Q: The target is Staphylococcus heptaprenyl pyrophosphate synthase subunit A.

Target sequence: MDSTLSTLKNQIDRKLNGIHSHEPIQYNHQLAHVLDAQDILPDAKLACLAIDTSMSHLDSITSSHLSKNAILIGDLISAHFYTLTASINDSEYLEAMSNAIIKVNELKTALHYKTLSHDAIKDAVRYIETIFPAITIQHFNPNVELSNAKDSLIQYASENYPAYLKDYSETELEAIFNELRSNIK

Starting minibinder: MDEIELLIFSKFMSAFAPFGKVDPETIKKVFKELEDLIQYFLKSGSSSPEEIREKMFKIMEKLFE

The predicted pose of the binder on its target:
């Protein structure tokens, strides 16, 4: 059922073979489901899940719980993302994903320093939670309607708050996600 | 502390995307070298965050040569 997740997990576990005692890697199960529903290159599904996994892993590292090994594991998964995209050999896809990574990092920084208006916070969260599958699916299958997939990713994030929002109160998070979900048809 | 600087570097490295104009074989080679280096650091455990950052950056520089 979660073919993309199982495959990526096996790939990363093999790379971590012989390395004892590491932080567990959390995978976005809803993103994996969205990708598994798509008739696109398997490596594109893996690349999309890999960069999401890497960036989420790095997001979970706090100044009070710094771990050199946790940082390196995030870097390993990022390197795997770039190896996958190189194998796809599609320069437009690589460029689109790279630009999205830059934008996601800019938005997460703005969210952390709380420099955004409430409406901009909503737009940032929607972008971060949907941009990688949106690029991946539309690039390889341009006629696919994405609204249901995007809605399911937002719903999942409302039930599993992303680490980049860890400095937001429960009240703030409820307001953000209630408004984001109110746009789901 | 040095781990904080490594984390900052790693977040920039995830955004330090090779632009689509770099040869795919060069991308594969560089990121395979990077994977090998990361695996080495994970197995050894003794390297300082500064050493890790410096060696990883040196490999990443090959994307721009």
């Amino acid at each position: 059922m979660d073919s993309t997740l199982s495959t990526l997990k096996n790939q990363i576990d093999r790379k971590l073979n012989g390395i004892h005692s590491h932080e567990p890697i959390q995978y976005n199960h809803q993103l994996a489901h969205v990708l598994d529903a798509q008739d696109i290159l398997p490596d594109a599904k893996l690349a999309c899940l890999a960069i999401d996994t890497s960036m989420s892993h790095l997001d979970s590292i706090t100044s009070s719980h710094l771990s050199k090994n946790a940082i390196l594991i995030g870097d390993l998964i990022s390197a795997h993302f770039y190896t996958l995209t190189a194998s796809i050999n599609d320069s437009e896809y690589l460029e689109a994903m790279s630009n999205a990574i830059i934008k996601v990092n800019e938005l997460k920084t703005a969210l952390h320093y709380k420099t955004l208006s409430h409406d901009a916070i909503k737009d940032a969260v929607r972008y971060i939670e949907t941009i990688f599958p949106a690029i991946t699916i539309q690039h390889f299958n341009p006629n696919v309607e994405l609204s249901n997939a995007k809605d399911s990713l937002i719903q999942y994030a409302s039930e599993n708050y992303p680490a980049y929002l860890k400095d937001y109160s429960e009240t703030e998070l409820e307001a953000i996600f209630n408004e984001l979900r109110s746009n789901i048809k | 502390m040095d781990e904080i600087e490594l984390l900052i570097f790693s977040k920039f490295m995830s955004a330090f995307a090779p632009f689509g104009k770099v040869d795919p074989e060069t991308i594969k080679k560089v990121f395979k070298e990077l994977e090998d280096l990361i695996q080495y650091f994970l197995k050894s455990g003794s390297s300082s965050p500064e050493e890790i950052r410096e060696k990883m950056f040196k490999i990443m520089e090959k994307l721009f040569e």

A: All structures and binding outcomes here are predictions, with no measurements behind them.

Q: With the starting binder as the reference, what's the verdict on L7Q+A15Y?

A: Unfavourable, with weaker predicted binding. Binder Leu7 rests against target Ile61 and Ile71, and glutamine trades that for a hydrogen bond to the target's Leu58 backbone. Binder Tyr15 keeps alanine's contact with target Ile102 and adds Asn105. The lost hydrophobic packing may outweigh these gains.

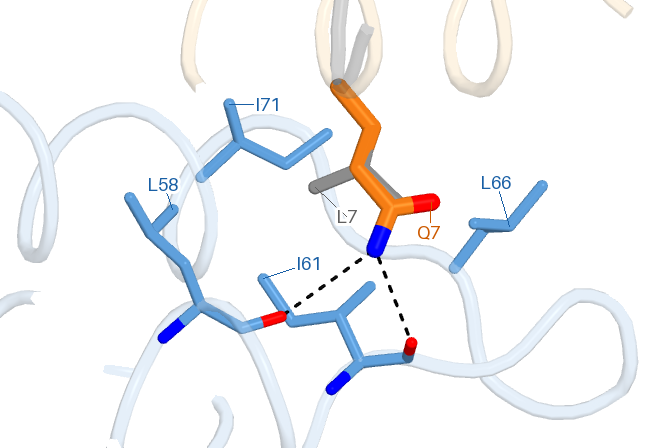
L7Q near target Leu58, Ile61 and Ile71, with the old side chain gray, the new one orange and target residues blue. Only one of the repeated predictions is pictured each time, with dashes for its possible hydrogen bonds; the text goes by what most predictions agree on, which may be fewer bonds.

Q: In what direction, if any, would L6W+E35Y+I38L move binding?

A: Sharply downward, in the prediction. Binder Trp6 spreads beyond target Ile71 to Lys68 and Leu72, and hydrogen-bonds to Asp75. But binder Tyr35 cannot keep glutamate's salt bridge to target Lys15, and binder Leu38 loses target Leu72. Either loss could matter.

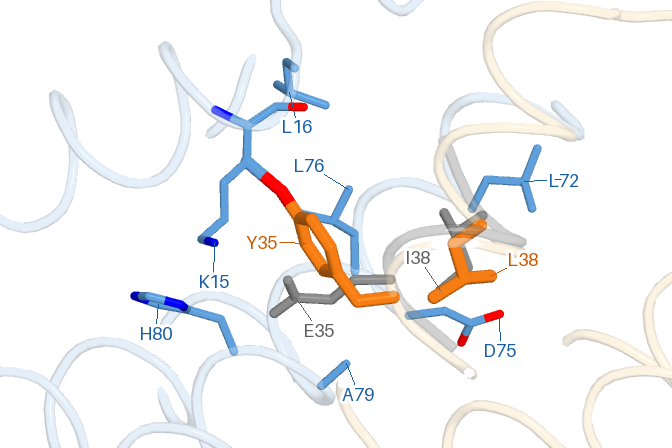
E35Y and I38L beside target Lys15, Leu72, Asp75 and Leu76.

Q: Will K28E+F31L+L42F let the binder engage the target more strongly?

A: No, it is expected to bind far less strongly. In the reference, binder Lys28 is peripheral, Phe31 lies against target Ala79 and Tyr82, and binder Leu42 nestles among target Ile19, Asn69, Leu72 and Ile73. The new design cannot be placed reliably, so contacts cannot show what goes amiss.

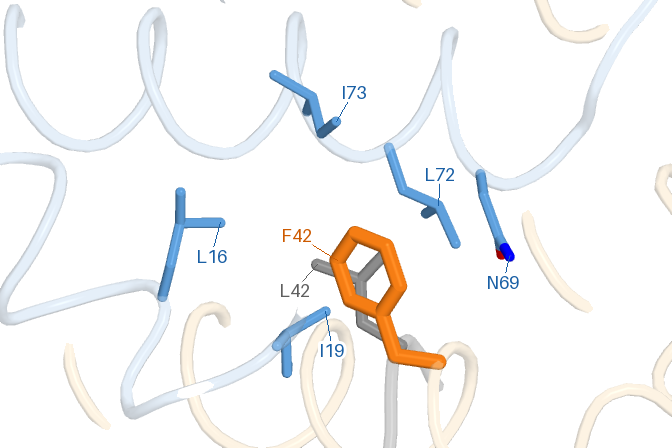
L42F with target Ile19, Asn69, Leu72 and Ile73.

Q: What's the verdict on K28V+L34V+F41W?

A: Neutral. Predicted binding is about unchanged, so the reference stays. In the binder's second helix, positions 28 and 34 only graze the target before and after. Binder Trp41 sits more firmly on target Leu72 than phenylalanine does, without a net benefit to the design.

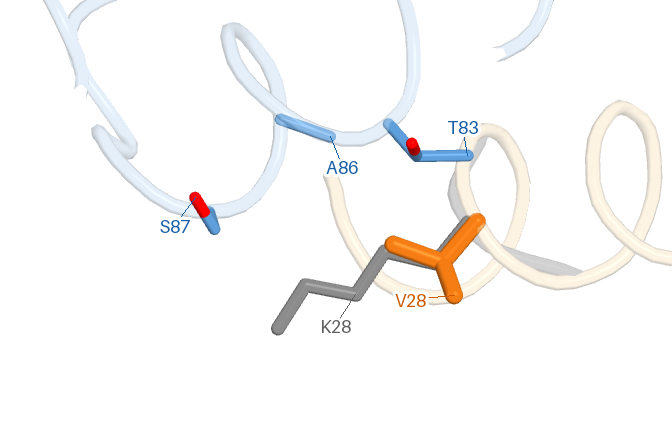
K28V near target Thr83, Ala86 and Ser87.

Q: Which way, if any, would L6A+S47L move binding?

A: Downward, as modelled. Shortening binder Leu6 removes most of its contact with target Ile71. In the binder's loop, positions 45 and 47 both lose backbone hydrogen bonds to target Lys68, which suggests that leucine disturbs the loop's shape.

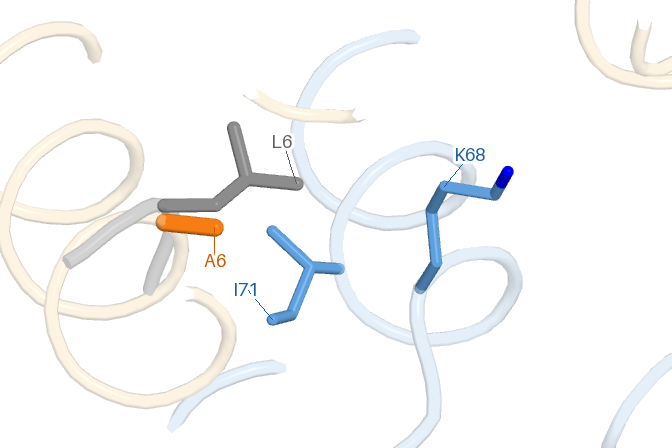
L6A beside target Lys68 and Ile71.

Q: Will I4L+I27H make the binder hold on more strongly?

A: No, about as strongly by prediction, and neither swap is kept. Binder His27 retains contact with target Ala86 and adds a hydrogen bond to the Tyr82 backbone. That may be offset by binder Leu4 easing away from target Leu66 and binder Phe31 losing target Ala79.

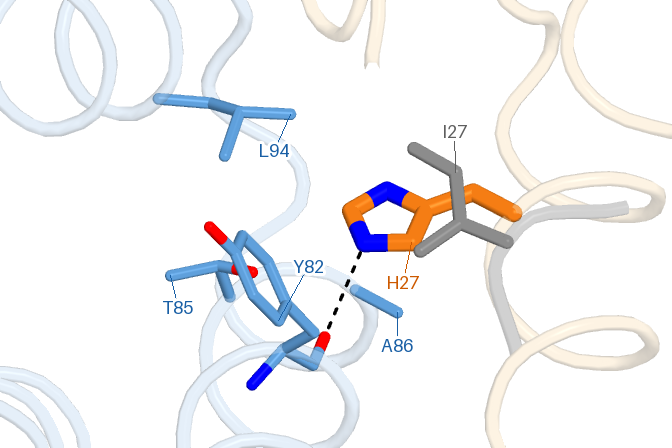
I27H near target Tyr82, Ala86 and Leu94.

Q: How does A17K+L42Y fare?

A: Unfavourably, with weaker computed binding. Binder Lys17 leaves alanine's spot on target Tyr82 and Ser98 to meet Ile102 and hydrogen-bond to Asn99. Binder Tyr42 keeps leucine's partners and adds target His22, though a bulky polar ring may fit that largely hydrophobic site less well.

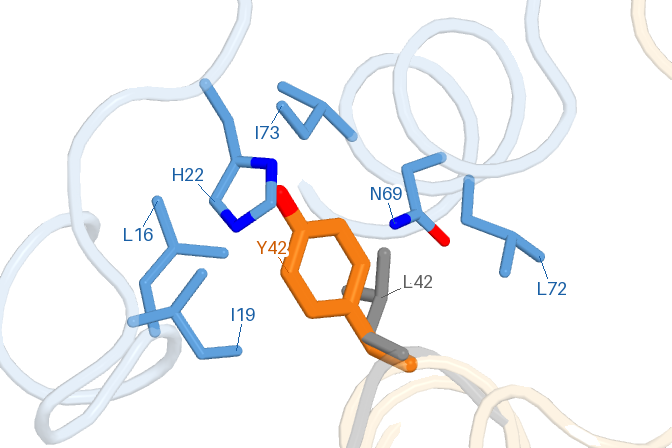
L42Y among target Ile19, His22, Asn69, Leu72 and Ile73.

Q: Where would L7F+S14A+L42S take binding?

A: Far downward, in the prediction. Binder Phe7 broadens its packing, and Ala14 keeps its backbone hydrogen bond to target Tyr82. However, binder Ser42 retains only target Ile19, and the nearby binder loop loses its hydrogen bonds to target Lys68. Serine is probably too small and polar to replace leucine here.

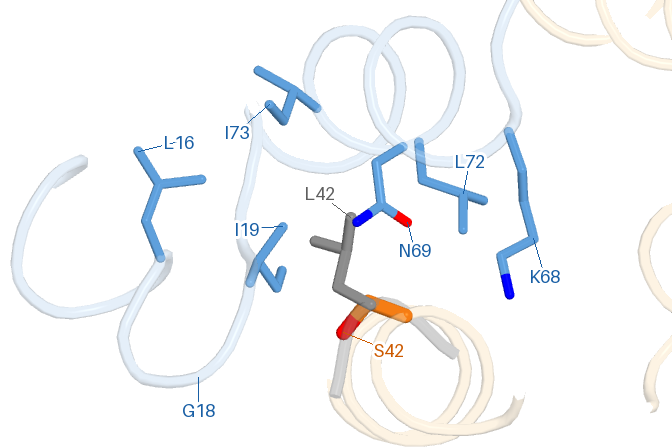
L42S with target Ile19, Lys68, Asn69, Leu72 and Ile73.

Q: Will A15Y+M56N strengthen engagement?

A: No, it is predicted to weaken greatly. Binder Tyr15 lies against target Asn105, where alanine meets Ile102. In the binder's third helix, Asn56 hardly reaches target Asp75, which the longer methionine leans on. Both designs containing A15Y lose ground, but neither isolates it.

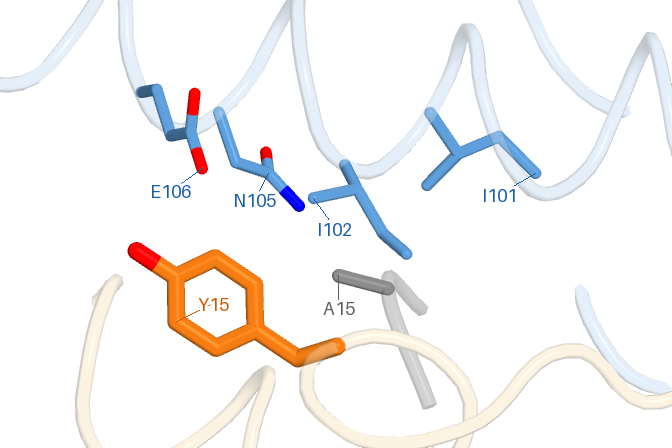
A15Y near target Ile101, Ile102 and Asn105.

Q: What's the verdict on K11E+I38F?

A: Unfavourable: modelled binding weakens. Binder Glu11 gives up lysine's packing on target Leu58 and its backbone hydrogen bond to target Asn105. Binder Phe38 still meets target Leu72, Asp75 and Leu76, but binder Met56 loses that aspartate, perhaps crowded out by the ring.

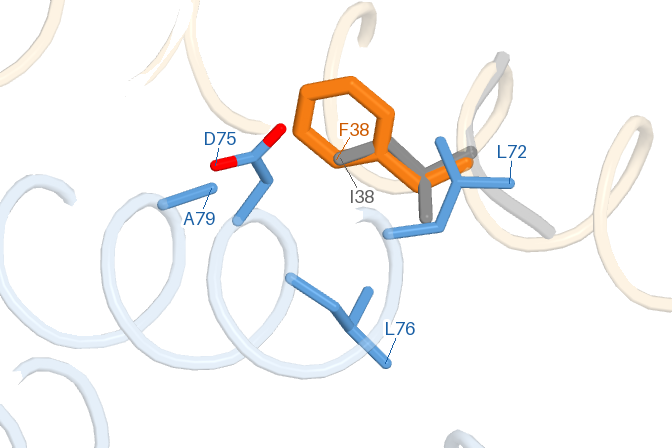
I38F beside target Leu72, Asp75 and Leu76.

Q: In what direction, if any, would S14L+A15N move binding?

A: Upward, by prediction, and this becomes the reference. The contacts don't readily explain it. Binder Ser14's backbone hydrogen bond to target Tyr82 gives way to leucine brushing target Ser78 and Tyr82. Binder Asn15 skims target Ile101 and Asn105 instead of packing on Ile102. Elsewhere, binder Pro24 gains target Ala86.

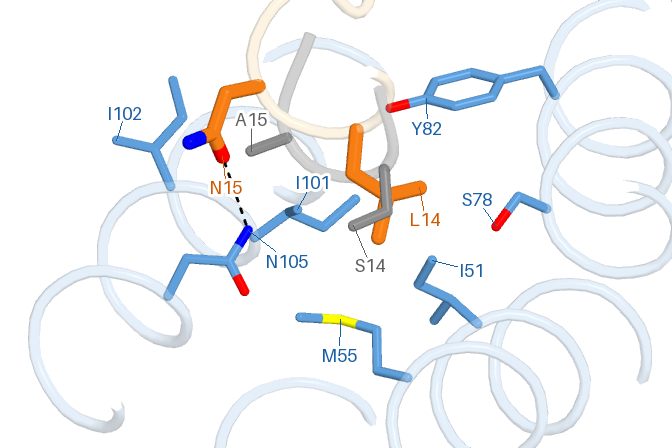
S14L and A15N near target Ser78, Tyr82, Ile101 and Asn105.

Q: Will I4E+A17V let this reference engage more strongly?

A: Yes, more strongly as computed, and both swaps carry forward. Binder Val17 stays on target Tyr82, possibly offering the ring more hydrophobic surface than alanine. Binder Glu4 largely releases target Leu66, which binder Leu7 picks up. Neither swap can be credited alone.

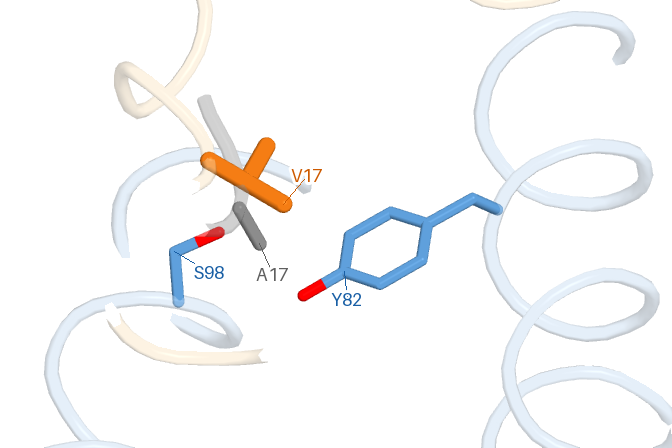
A17V beside target Tyr82 and Ser98.

Q: What's the verdict on L14I+E35R?

A: Unfavourable, with weaker binding expected. In the current reference, binder Leu14 sits against target Tyr82 and Ile101; isoleucine keeps both and adds Met55. Binder Arg35 replaces the salt bridge to target Lys15 with neighbouring positive charges, making repulsion the likelier cause.

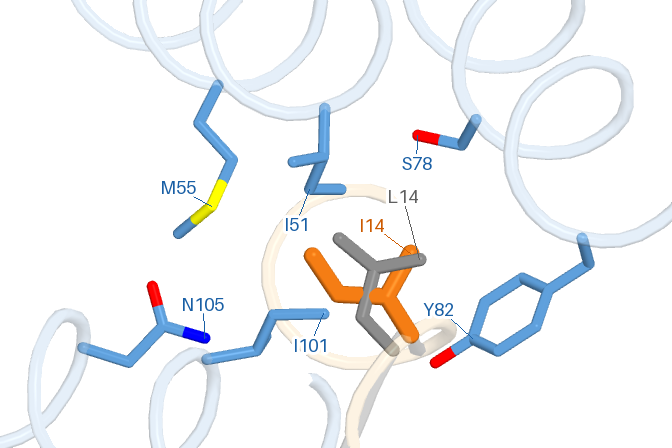
L14I among target Met55, Tyr82 and Ile101.

Q: Which way, if any, would M13R+L42I shift binding?

A: Downward, in the model. Binder Met13 only grazes target Asp75, and arginine finds no lasting partner despite its complementary charge. Binder Ile42 keeps target Ile19 and Leu72 but loses Asn69, hinting that shape matters here as well as hydrophobicity.

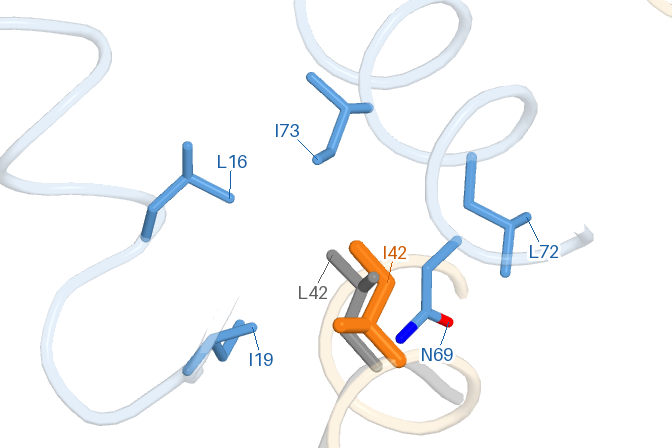
L42I with target Ile19, Asn69 and Leu72.

Q: Will F31R+I38V tighten the binder's hold?

A: No, the predicted hold is much weaker. Binder Arg31 keeps target Tyr82 but loses Ala79, bringing charge to a patch that phenylalanine covers in the reference. The shorter binder Val38 keeps target Leu72 and Leu76 but loses Asp75. Both swaps plausibly loosen the second helix's fit.

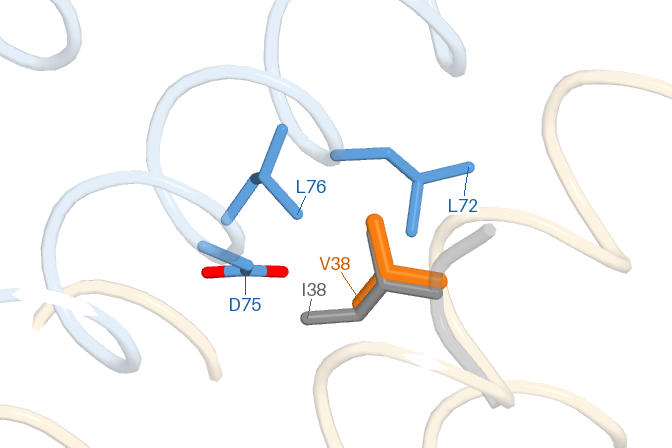
I38V beside target Leu72, Asp75 and Leu76.

Q: How does K11P+M56L come out?

A: Very unfavourably: computed binding is far weaker, and the binder shifts position. Binder Pro11 loses lysine's contacts with target Leu58 and Asn105, and binder Glu3, Leu6 and Leu7 also lose packing. Proline lacks a backbone amide hydrogen, so it probably distorts the first helix. Binder Leu56 also gives up target Asp75.

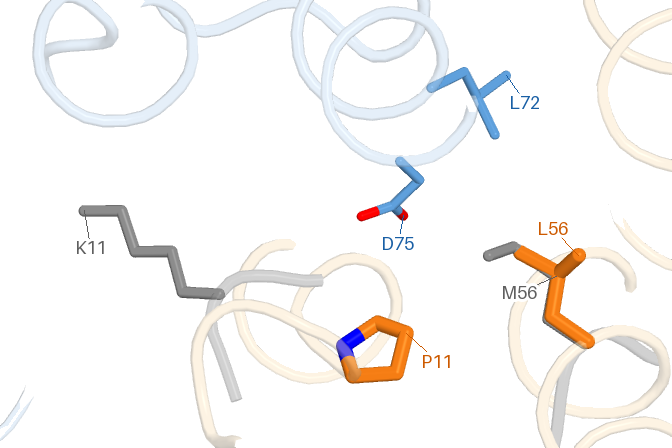
K11P and M56L near target Leu72 and Asp75, with the old binder laid onto the new pose.

Q: In what direction, if any, would S10N+F12M move binding?

A: Downward, by prediction. Binder Asn10 preserves serine's hydrogen bond to target Asp75 but not its contact with Leu58. Target Asn105 loses both the packing of binder Phe12 and the hydrogen bond from binder Lys11's backbone. Keeping one polar link is apparently not enough.

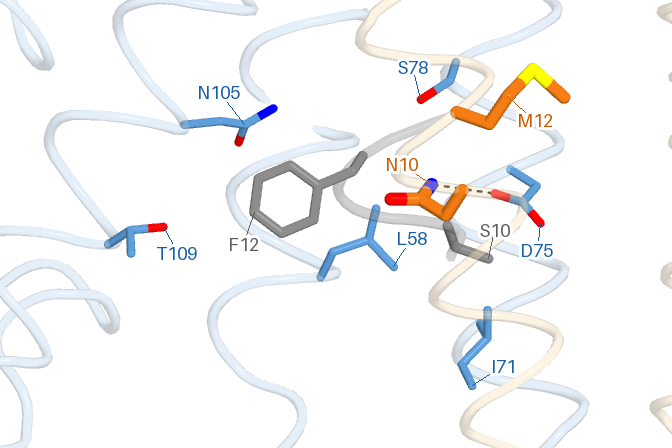
S10N and F12M near target Leu58, Asp75 and Asn105.

Q: Will F16A+P18G+I27V let the binder engage more strongly?

A: Yes, more strongly as modelled, making this the reference. Binder position 16 has no stable contact either way, while Gly18, unlike proline, brushes target Ser98, Asn99 and Ile102. Binder Val27 keeps target Tyr82 and Ala86 and adds Leu94. Binder Val17 gains target Leu94 and Ser98, though binder Leu7 and Lys11 lose contacts. Smaller residues may let this end settle closer.

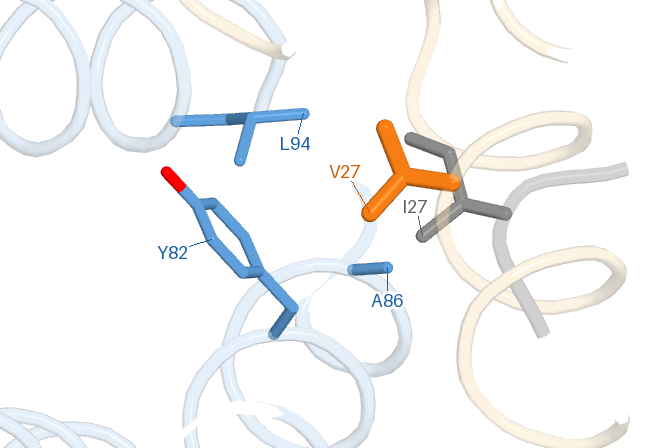
I27V beside target Tyr82, Ala86 and Leu94.

Q: Which design is best overall?

A: That one, carrying I4E+S14L+A15N+F16A+A17V+P18G+I27V. It is predicted to bind far better than the start, with a confidently modelled interface.

Final sequence: MDEEELLIFSKFMLNAVGFGKVDPETVKKVFKELEDLIQYFLKSGSSSPEEIREKMFKIMEKLFE

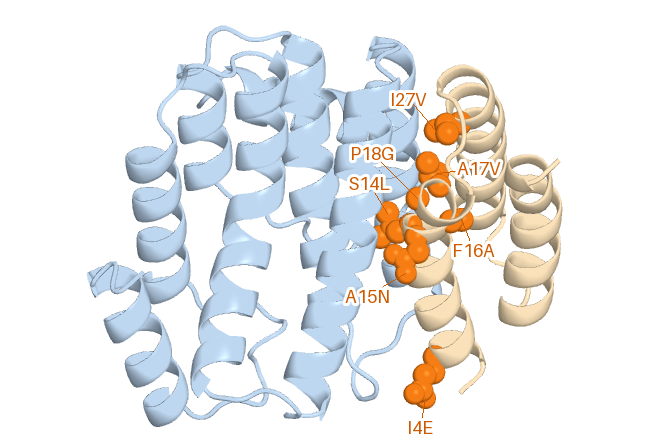
The whole final complex, with the target pale blue, the binder pale orange and side chains that differ from the start as orange spheres.

Q: What does this target want from a binder?

A: The predictions favour closely fitting hydrophobic side chains on two helices, supported by a few polar links. Swaps always come in groups here, so each position's preference is an inference.

On the first helix, they favour binder Leu6 and Leu7 against target Ile71, and a small hydrogen-bonding Ser10 facing target Asp75. Further along, binder Leu14 meets target Met55 and Ser78, binder Asn15 hydrogen-bonds to target Asn105, and the compact binder Val17 joins second-helix Val27 around target Tyr82 and Leu94.

The binder's second helix also does best with aromatic Phe31 on target Ala79 and Tyr82, acidic Glu35 opposite target Lys15, and aliphatic Ile38 and Leu42 flanking target Leu72. Every design replacing either of those last two fares worse, even when the swap is conservative. Beyond them, the binder's loop backbone holds target Lys68, and its long Met56 reaches target Asp75.

The predictions disfavour positive charge at binder positions 31 and 35, tyrosine at 15, proline at 11, and shrinking Leu6 or making Leu7 polar. Extra bulk often adds contacts without improving predicted binding, whereas smaller residues at 16, 18 and 27 together are favoured.